Target sequence: MFLEDDEAEELVDEEAQSEAREAYAELVEQATDKELTPEELAELSAYGMAATVDFGLDAKQGLLDLRSENARLRLVTRLFRAATKRLDFIERAQARARSNGKVRFG

Starting nanobody sequence: EVQLVESGGGLVQAGGSLGLSCSASGLTSRIYRMGWYRQAPGKQREFVARISSFGRAKYADTVKGRFTISRDNAKNTVYLQMNSLKPEDTAVYYCSSYTFGGKEYWGQGTLVTVSS

A model of the two together, with the target as the first chain:
């Protein structure tokens, strides 16, 4: 019934946090060409990172249903990595199409 | 203990080239950014170049086109290739790094002297 504040709420899993921040930074740099500052990155929670990315309502509701920051960090890591893979695939396919068949005029 | 060790500094004639390197050891988390700052005698430390673990590089305007930063993530090592050196490039060059864990580390610096 009682909660010891630090134990009951959660101890942030440093590996989960680092992985989420890494996945987020990679997505942001690929999508926007913006480099996050270390200060910005160090203050980001899973909610903070997710708020800047349009995942759609189902993913955002899934995030809001989680009661653990560590669970949220693991979810956003998967979402960011999936988004990065999709962007990377699209960009590589577009580059190949441009290179192989596009007319090259200024 | 985290240590950043620079190498490659020295004396070079104007118009010449020099390569710097910096290796990080003792890390407990992955490095996001590695980079170089420099400080000439009597001047404030200024940014030179940095590169993220994803390969995106940024340069000060004063070195664009002459300097190239690169990185080997497996070795936790950053490189600065300096071409077309000018006397105003003379400075102590400091390696820096920042981890995804939010910790910043600095090297001791390596002196680059460009003579005319």
């Amino acid at each position: 019934m009682f909660l010891e504040d630090d134990e009951a709420e959660e101890l942030v899993d440093e590996e989960a946090q680092s992985e989420a921040r890494e996945a987020y930074a990679e997505l942001v740099e690929q999508a926007t060409d913006k480099e996050l500052t270390p200060e910005e990155l160090a203050e980001l929670s899973a909610y903070g990172m997710a708020a800047t990315v349009d995942f759609g309502l189902d993913a955002k509701q899934g995030l809001l249903d989680l009661r653990s920051e560590n669970a949220r960090l693991r979810l956003v890591t998967r979402l960011f990595r999936a988004a990065t893979k999709r962007l990377d695939f699209i960009e590589r396919a577009q580059a190949r199409a441009r290179s192989n068949g596009k007319v090259r005029f200024g | 203990e985290v240590q950043l060790v620079e190498s490659g500094g020295g004396l070079v004639q104007a118009g010449g080239s020099l390569g710097l390197s910096c290796s990080a050891s003792g890390l407990t988390s992955r490095i996001y950014r590695m980079g170089w700052y420099r400080q000439a005698p009597g001047k404030q430390r200024e940014f030179v170049a940095r590169i993220s673990s994803f390969g995106r590089a940024k340069y000060a305007d004063t070195v664009k086109g002459r300097f190239t930063i690169s990185r080997d993530n497996a070795k936790n090592t950053v490189y600065l290739q300096m071409n077309s050196l000018k006397p105003e490039d003379t400075a102590v060059y400091y390696c820096s790094s920042y981890t995804f864990g939010g910790k910043e580390y600095w090297g001791q610096g390596t002196l680059v002297t460009v003579s005319s």

The target was an ATP-dependent protease La domain protein from Solirubrobacterales, possibly just one domain of it. The site was strongly acidic, running along a helical face from Glu14 to Glu29, through a loop from Asp33 to Leu36, and onto a helical, hydrophobic patch of Pro38, Leu41 and Ala42. All three CDR loops of the nanobody touched the target. Residues are numbered sequentially along each chain, not by an antibody scheme.

The structures, and the effect of every substitution, were computed predictions rather than measurements. Each round substituted binder residues in the best design so far, called the reference, which at first was the starting nanobody.

## Round 1: positions 30 and 32

Arg30→Tyr with Tyr32→Trp was expected to weaken binding greatly. Arg30 had formed salt bridges with target Glu15 and Glu22, while Tyr32 had nestled against target Ala25, Leu36 and Leu41, hydrogen bonding to Glu29 and the Leu36 backbone. The variant could not be placed reliably. The larger indole may have fitted poorly, but its effect could not be separated from the lost charge.

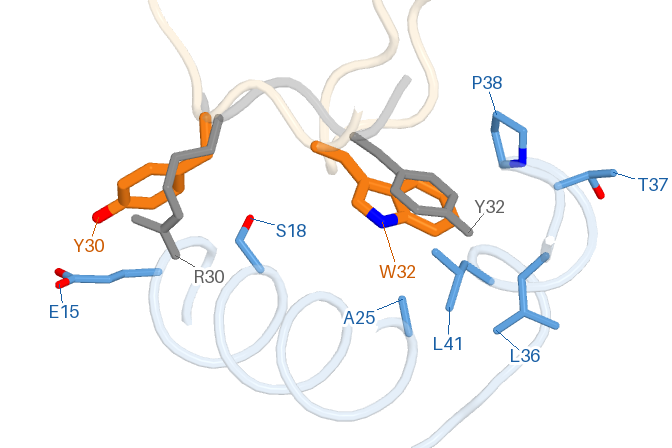
Tyr32→Trp and Arg30→Tyr near target Glu15, Ala25, Leu36 and Leu41, with old side chains gray, new ones orange and target residues blue. Throughout, dashed lines are the polar contacts of just the one model drawn; only those that persist from model to model count as bonds in the text.

## Round 2: positions 32 and 52

Next came Tyr32→Val and Ser52→Leu. Relative to the reference, predicted affinity was sharply lowered. Both original hydroxyls had hydrogen bonded to target Glu29, and neither replacement could do so. Valine also lacked the reach of the ring. No dependable pose emerged, though leaving a carboxylate among nonpolar groups was a plausible cost.

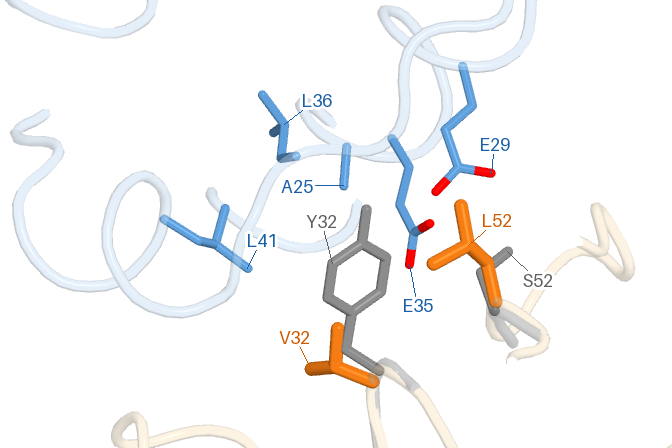
Tyr32→Val and Ser52→Leu, laid onto the reference pose beside target Ala25, Glu29, Glu35 and Leu36.

## Round 3: positions 52, 54 and 98

Computed affinity following Ser52→Tyr, Phe54→Asp and Tyr98→Arg turned out much lower. Phe54 had lain across target Glu22, Ala25 and Glu26, and Tyr98 against target Pro38. The new complex was too uncertain to interpret. An aspartate facing glutamates, a charge against proline and a bulky ring replacing the small serine could each have hurt.

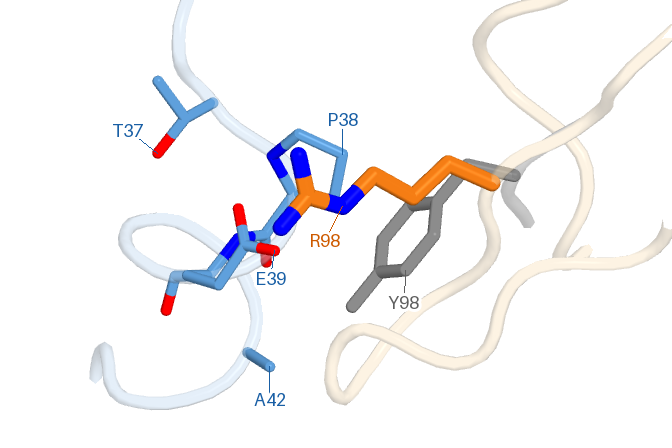
Tyr98→Arg, overlaid on the reference pose near target Thr37, Pro38, Glu39 and Ala42.

## Round 4: positions 52, 54 and 58

Put simply, Ser52→Asp, Phe54→Pro and Lys58→Thr made the modelled binder stick far less tightly. Lys58 had only grazed target Asp33 and Glu35, whereas Ser52 and Phe54 had been properly engaged. Aspartate might have repelled target Glu29, and proline removed an aromatic surface while constraining the CDR2 backbone. Without a credible pose, neither idea could be checked.

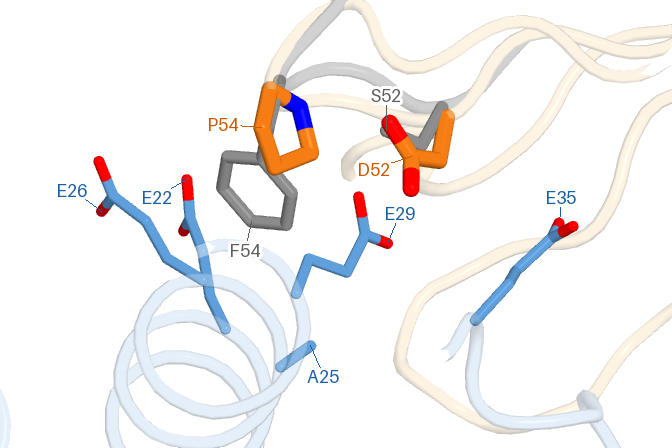
Phe54→Pro and Ser52→Asp, placed on the reference pose with target Glu22, Ala25, Glu26 and Glu29.

## Round 5: positions 30 and 56

With Arg30→Met and Arg56→Ser made, the nanobody was predicted to bind far worse. The pair removed the charges that had bridged Arg30 to target Glu15 and Glu22, and Arg56 to target Glu29. Serine was probably also too short to preserve the packing of Arg56 against that glutamate. No clear binding mode remained, and the starting design was still the reference.

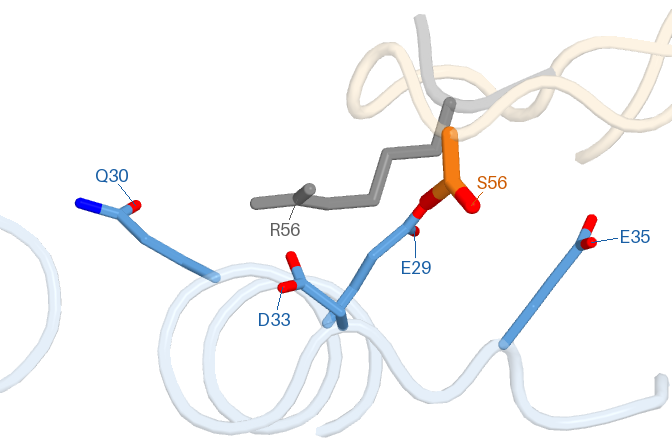
Arg56→Ser beside target Glu29, Gln30, Asp33 and Glu35.

## Round 6: positions 33 and 52

Once Arg33→Tyr and Ser52→Asn were in the sequence, predicted affinity was higher, and both were carried forward. Position 33 gave up its salt bridge to target Glu35, but the ring still lay against that residue and also reached target Pro38. Asn52 kept the hydrogen bond to target Glu29 and added one to Glu35, perhaps compensating for the departed arginine.

Elsewhere, binder Thr28 gained a hydrogen bond to target Glu14, and binder Arg30 picked up contacts with target Ser18 and Glu19. Binder Tyr32 lost its hydrogen bond to target Glu29. The improvement belonged to the pair, since neither substitution was tested alone.

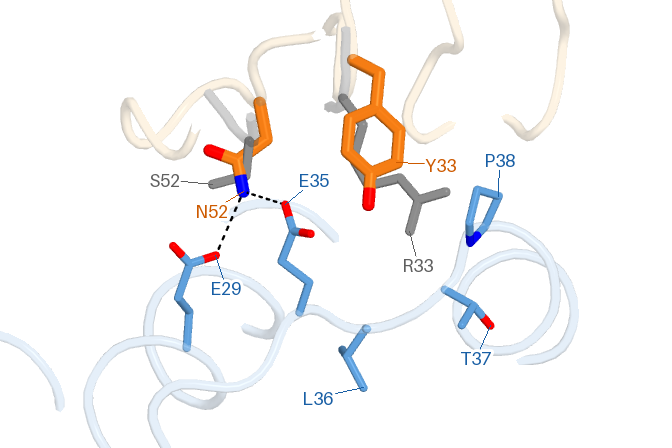
Arg33→Tyr and Ser52→Asn with target Glu29, Glu35, Leu36 and Pro38.

## Round 7: positions 29, 30 and 100

Ser29→Asp, Arg30→Tyr and Phe100→Leu were expected to weaken binding severely. Ser29 had merely brushed target Ser18, but Arg30 had paired with target Glu15, Glu19 and Glu22, and Phe100 had sat among target Ser18, Arg21, Glu22 and Leu41. The variant found no convincing orientation. A more negative CDR1 and a smaller side chain at position 100 were both reasonable suspects.

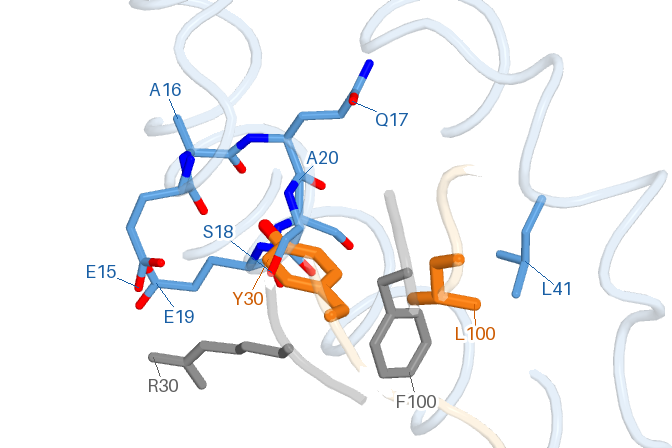
Arg30→Tyr and Phe100→Leu, superimposed on the reference pose near target Glu15, Ser18, Glu19 and Leu41.

## Round 8: positions 28, 30 and 52

This round combined Thr28→Ile, Arg30→Ser and Asn52→Thr. Modelled affinity was neither appreciably raised nor lowered, so the reference stood. Ile28 lost the hydrogen bond to target Glu14, and Ser30 gave up the arginine's salt bridges, only skimming target Ser18. Thr52 still hydrogen bonded to target Glu29, and binder Tyr32 regained its own bond there.

The Arg30 salt bridges thus seemed less valuable than they looked. The arginine had also been near target Arg81, whose like charge may have offset them, although the other substitutions could have masked a loss.

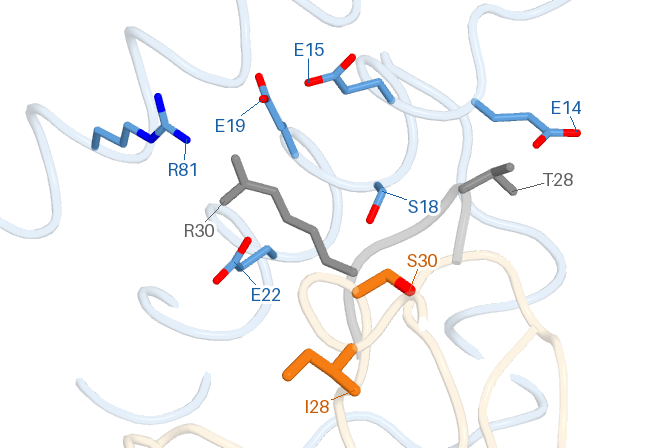
Arg30→Ser and Thr28→Ile beside target Glu14, Ser18, Glu22 and Arg81.

## Round 9: positions 98 and 100

Predicted affinity after Tyr98→Leu and Phe100→Glu turned out far lower. CDR3 lost the ring that had covered target Pro38 and the one that had lain between target Ser18, Arg21, Glu22 and Leu41. The resulting geometry was uncertain, but a glutamate would probably have been costly to bury beside target Glu22, even with Arg21 nearby.

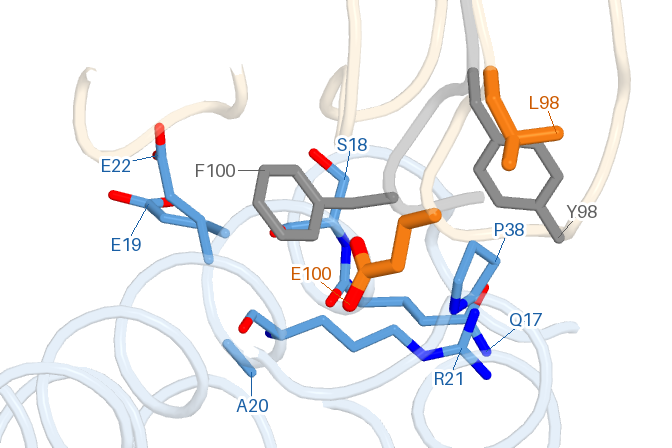
Phe100→Glu and Tyr98→Leu, laid onto the reference pose with target Ser18, Arg21, Glu22 and Pro38.

## Round 10: positions 33, 98 and 100

In short, Tyr33→Asn, Tyr98→Phe and Phe100→Glu made the computed grip on the target much looser. Position 98 kept a ring this time, but position 33 lost the one that had rested on target Glu35 and Pro38. Again there was no trustworthy pose. The recurrence of Phe100→Glu strengthened the case against it without isolating it.

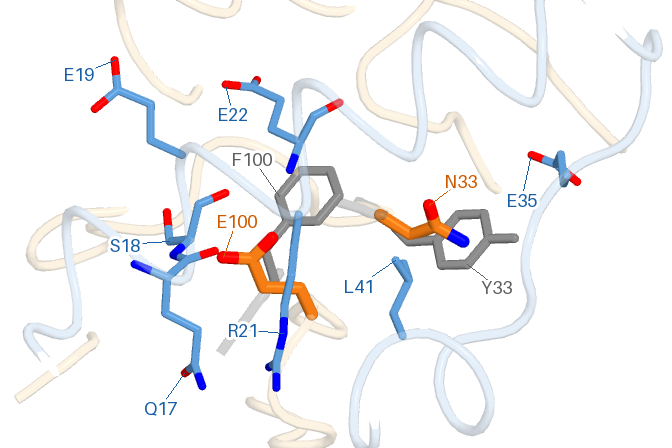
Phe100→Glu and Tyr33→Asn, overlaid on the reference pose near target Arg21, Glu22, Glu35 and Leu41.

## Round 11: positions 101 and 102

Given Gly101→Thr and Gly102→Glu, the nanobody was predicted to bind better, and this variant became the reference. The glycines had offered almost no contact. Thr101 now hydrogen bonded to target Glu14 and packed against Glu14, Gln17 and Ser18, while binder Glu102 formed a salt bridge with target Arg21 and touched Ala42.

Binder Lys103 also gained a salt bridge to target Glu14, though binder Arg30 lost its bridge to target Glu15. The new side chains apparently engaged unused surface, and replacing glycines may also have steadied the loop.

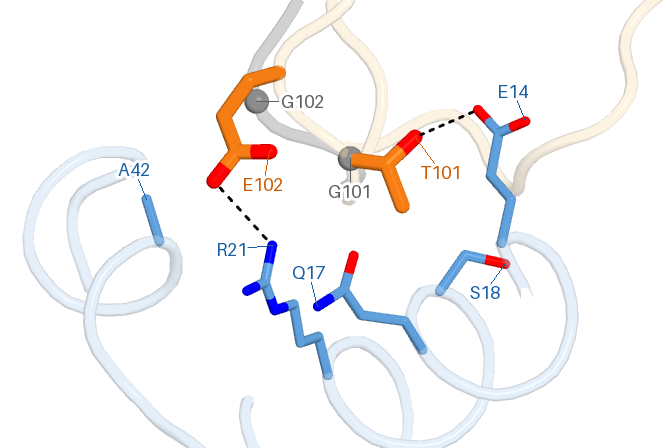
Gly101→Thr and Gly102→Glu with target Glu14, Gln17, Ser18, Arg21 and Ala42.

## Round 12: positions 28, 30 and 102

Once Thr28→Tyr, Arg30→Ser and Glu102→Ala were in place, computed affinity was higher, and all three entered the reference. Tyr28 made no lasting contact. Ser30 traded the arginine's salt bridges for a hydrogen bond to target Glu22, kept the backbone bond to target Ser18, and removed the like charge near target Arg81. Ala102 still touched target Ala42 but could not pair with Arg21.

Binder Tyr32 gained packing against target Ala25 and Leu36, and binder Tyr33 hydrogen bonded to target Glu35 while leaving Pro38. CDR1 may have seated better, but with hydrogen bonds to target Glu14 lost as well, the contacts did not fully explain the gain.

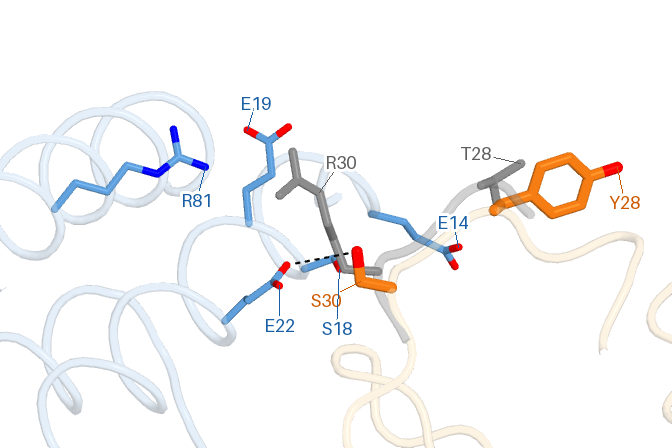
Arg30→Ser and Thr28→Tyr near target Glu14, Ser18, Glu22 and Arg81.

## Round 13: positions 33 and 50

Tyr33→Phe with Arg50→Gln was expected to weaken binding substantially. Tyr33 had hydrogen bonded to target Glu35 and the Leu36 backbone, and Arg50 had formed a salt bridge with the same glutamate. Neither replacement held a steady contact, and the nanobody shifted on the target. Losing a hydroxyl and a charge together had apparently released an anchor on the target loop.

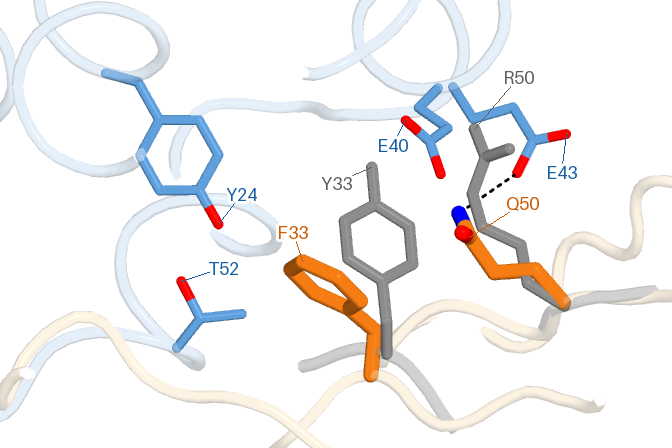
Tyr33→Phe and Arg50→Gln, with the old binder laid onto the new pose near target Tyr24, Glu40, Glu43 and Thr52.

## Round 14: positions 32 and 100

Then came Tyr32→Pro and Phe100→Arg. Against the reference, predicted affinity was drastically lowered. Proline could not reproduce the tyrosine's hydrogen bond to the target Leu36 backbone and might have distorted CDR1. Arginine brought a positive charge to where Phe100 had pressed against target Arg21 and Leu41. Either could have contributed, and the complex was too poorly defined to decide.

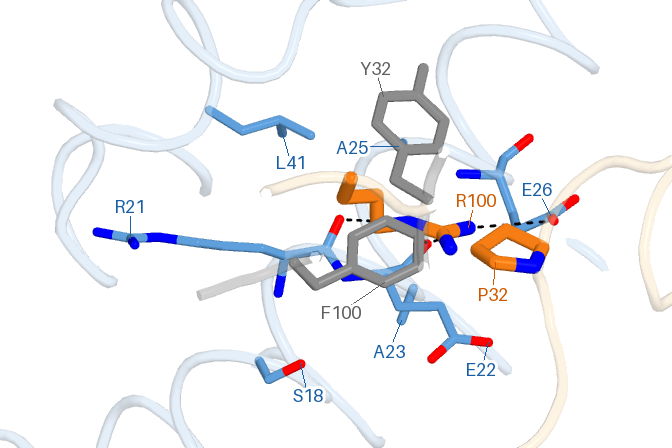
Phe100→Arg and Tyr32→Pro beside target Arg21, Glu22, Ala25 and Leu41.

## Round 15: positions 54 and 98

Modelled affinity following Phe54→Leu and Tyr98→Gly turned out much lower. Phe54 had spanned target Glu22, Ala25, Glu26 and Glu29, while Tyr98 had covered target Pro38 and Leu41 and hydrogen bonded to the proline's backbone. No reliable placement survived. Leucine kept the hydrophobicity without the flat face, and glycine removed a side chain altogether, so lost packing was the likely cause.

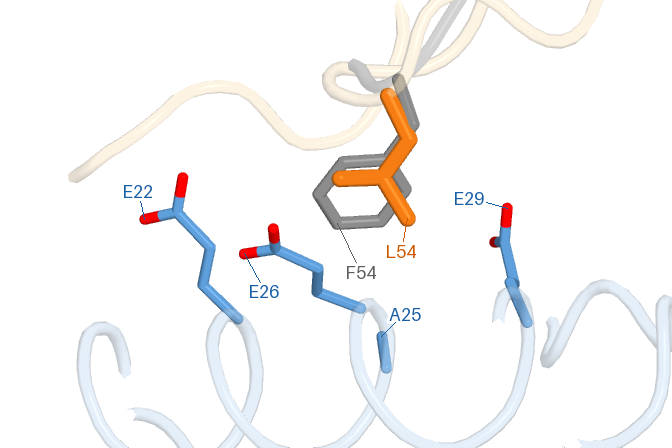
Phe54→Leu with target Glu22, Ala25, Glu26 and Glu29.

## Round 16: positions 50 and 56

Put plainly, Arg50→Gln and Arg56→Gly were predicted to make the binder hold on far less tightly. Arg50 had paired with target Glu35, and Arg56 with target Glu29 and Asp33. The variant had no well-defined pose. Each arginine had already been replaced in another poor variant, which suggested that these charges mattered, although neither was ever changed alone.

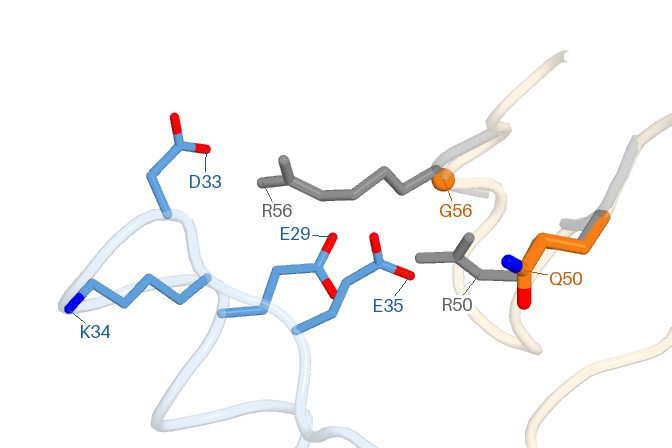
Arg56→Gly and Arg50→Gln, placed on the reference pose near target Glu29, Asp33, Lys34 and Glu35.

## Round 17: positions 54 and 101

With Phe54→Tyr and Thr101→Val made, the nanobody was expected to bind worse, and the reference was retained. Tyr54 added hydrogen bonds to the target backbone at Glu22 and Glu26, though it no longer packed against Glu22. Val101 kept the threonine's contacts with target Glu14 and Ser18 and added Gln17. These contacts did not explain the decline. Burying the new hydroxyl, or putting a nonpolar group beside target Glu14, may have carried a cost.

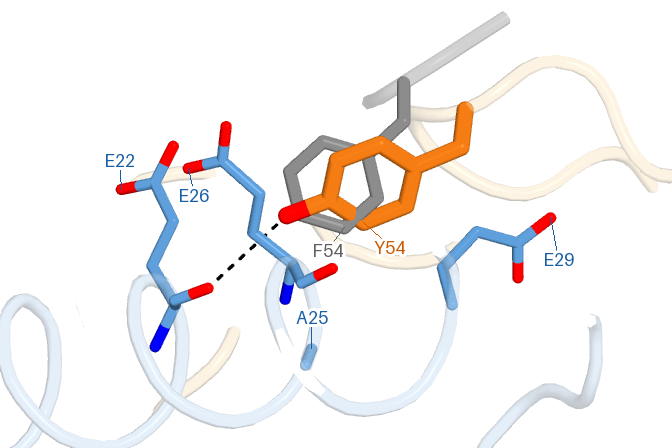
Phe54→Tyr beside target Glu22, Ala25, Glu26 and Glu29.

## The resulting design

The best design came from round 12 and was predicted to bind far better than the start. It carried Thr28→Tyr, Arg30→Ser, Arg33→Tyr, Ser52→Asn, Gly101→Thr and Gly102→Ala.

Final sequence: EVQLVESGGGLVQAGGSLGLSCSASGLYSSIYYMGWYRQAPGKQREFVARINSFGRAKYADTVKGRFTISRDNAKNTVYLQMNSLKPEDTAVYYCSSYTFTAKEYWGQGTLVTVSS

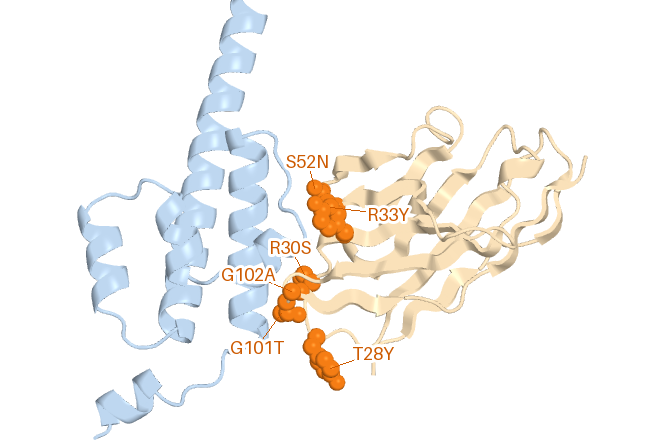
The whole final complex, with the target pale blue, the binder pale orange and side chains that differ from the start as orange spheres.

Because substitutions always came in groups, the preferences at single positions were inferences. The predictions favored aromatic packing despite the acidity of the site: binder Tyr32 against target Ala25 and Leu36, Phe54 along the target helix, Tyr98 over target Pro38, and Phe100 against target Arg21 and Leu41. Around target Glu29, Asp33 and Glu35, they favored hydrogen bond donors at binder positions 33 and 52, here tyrosine and asparagine, backed by binder Arg50 and Arg56.

At the edges, the predictions favored modest side chains, with serine at binder position 30, threonine at 101 and alanine at 102, alongside Lys103 pairing with target Glu14. Salt bridges from binder positions 30 and 102 appeared dispensable. The predictions argued against removing the interface rings, placing charges at 54, 98 or 100, putting bulky or acidic residues at 52, introducing proline at 32 or 54, and stripping the polar groups that held the target loop.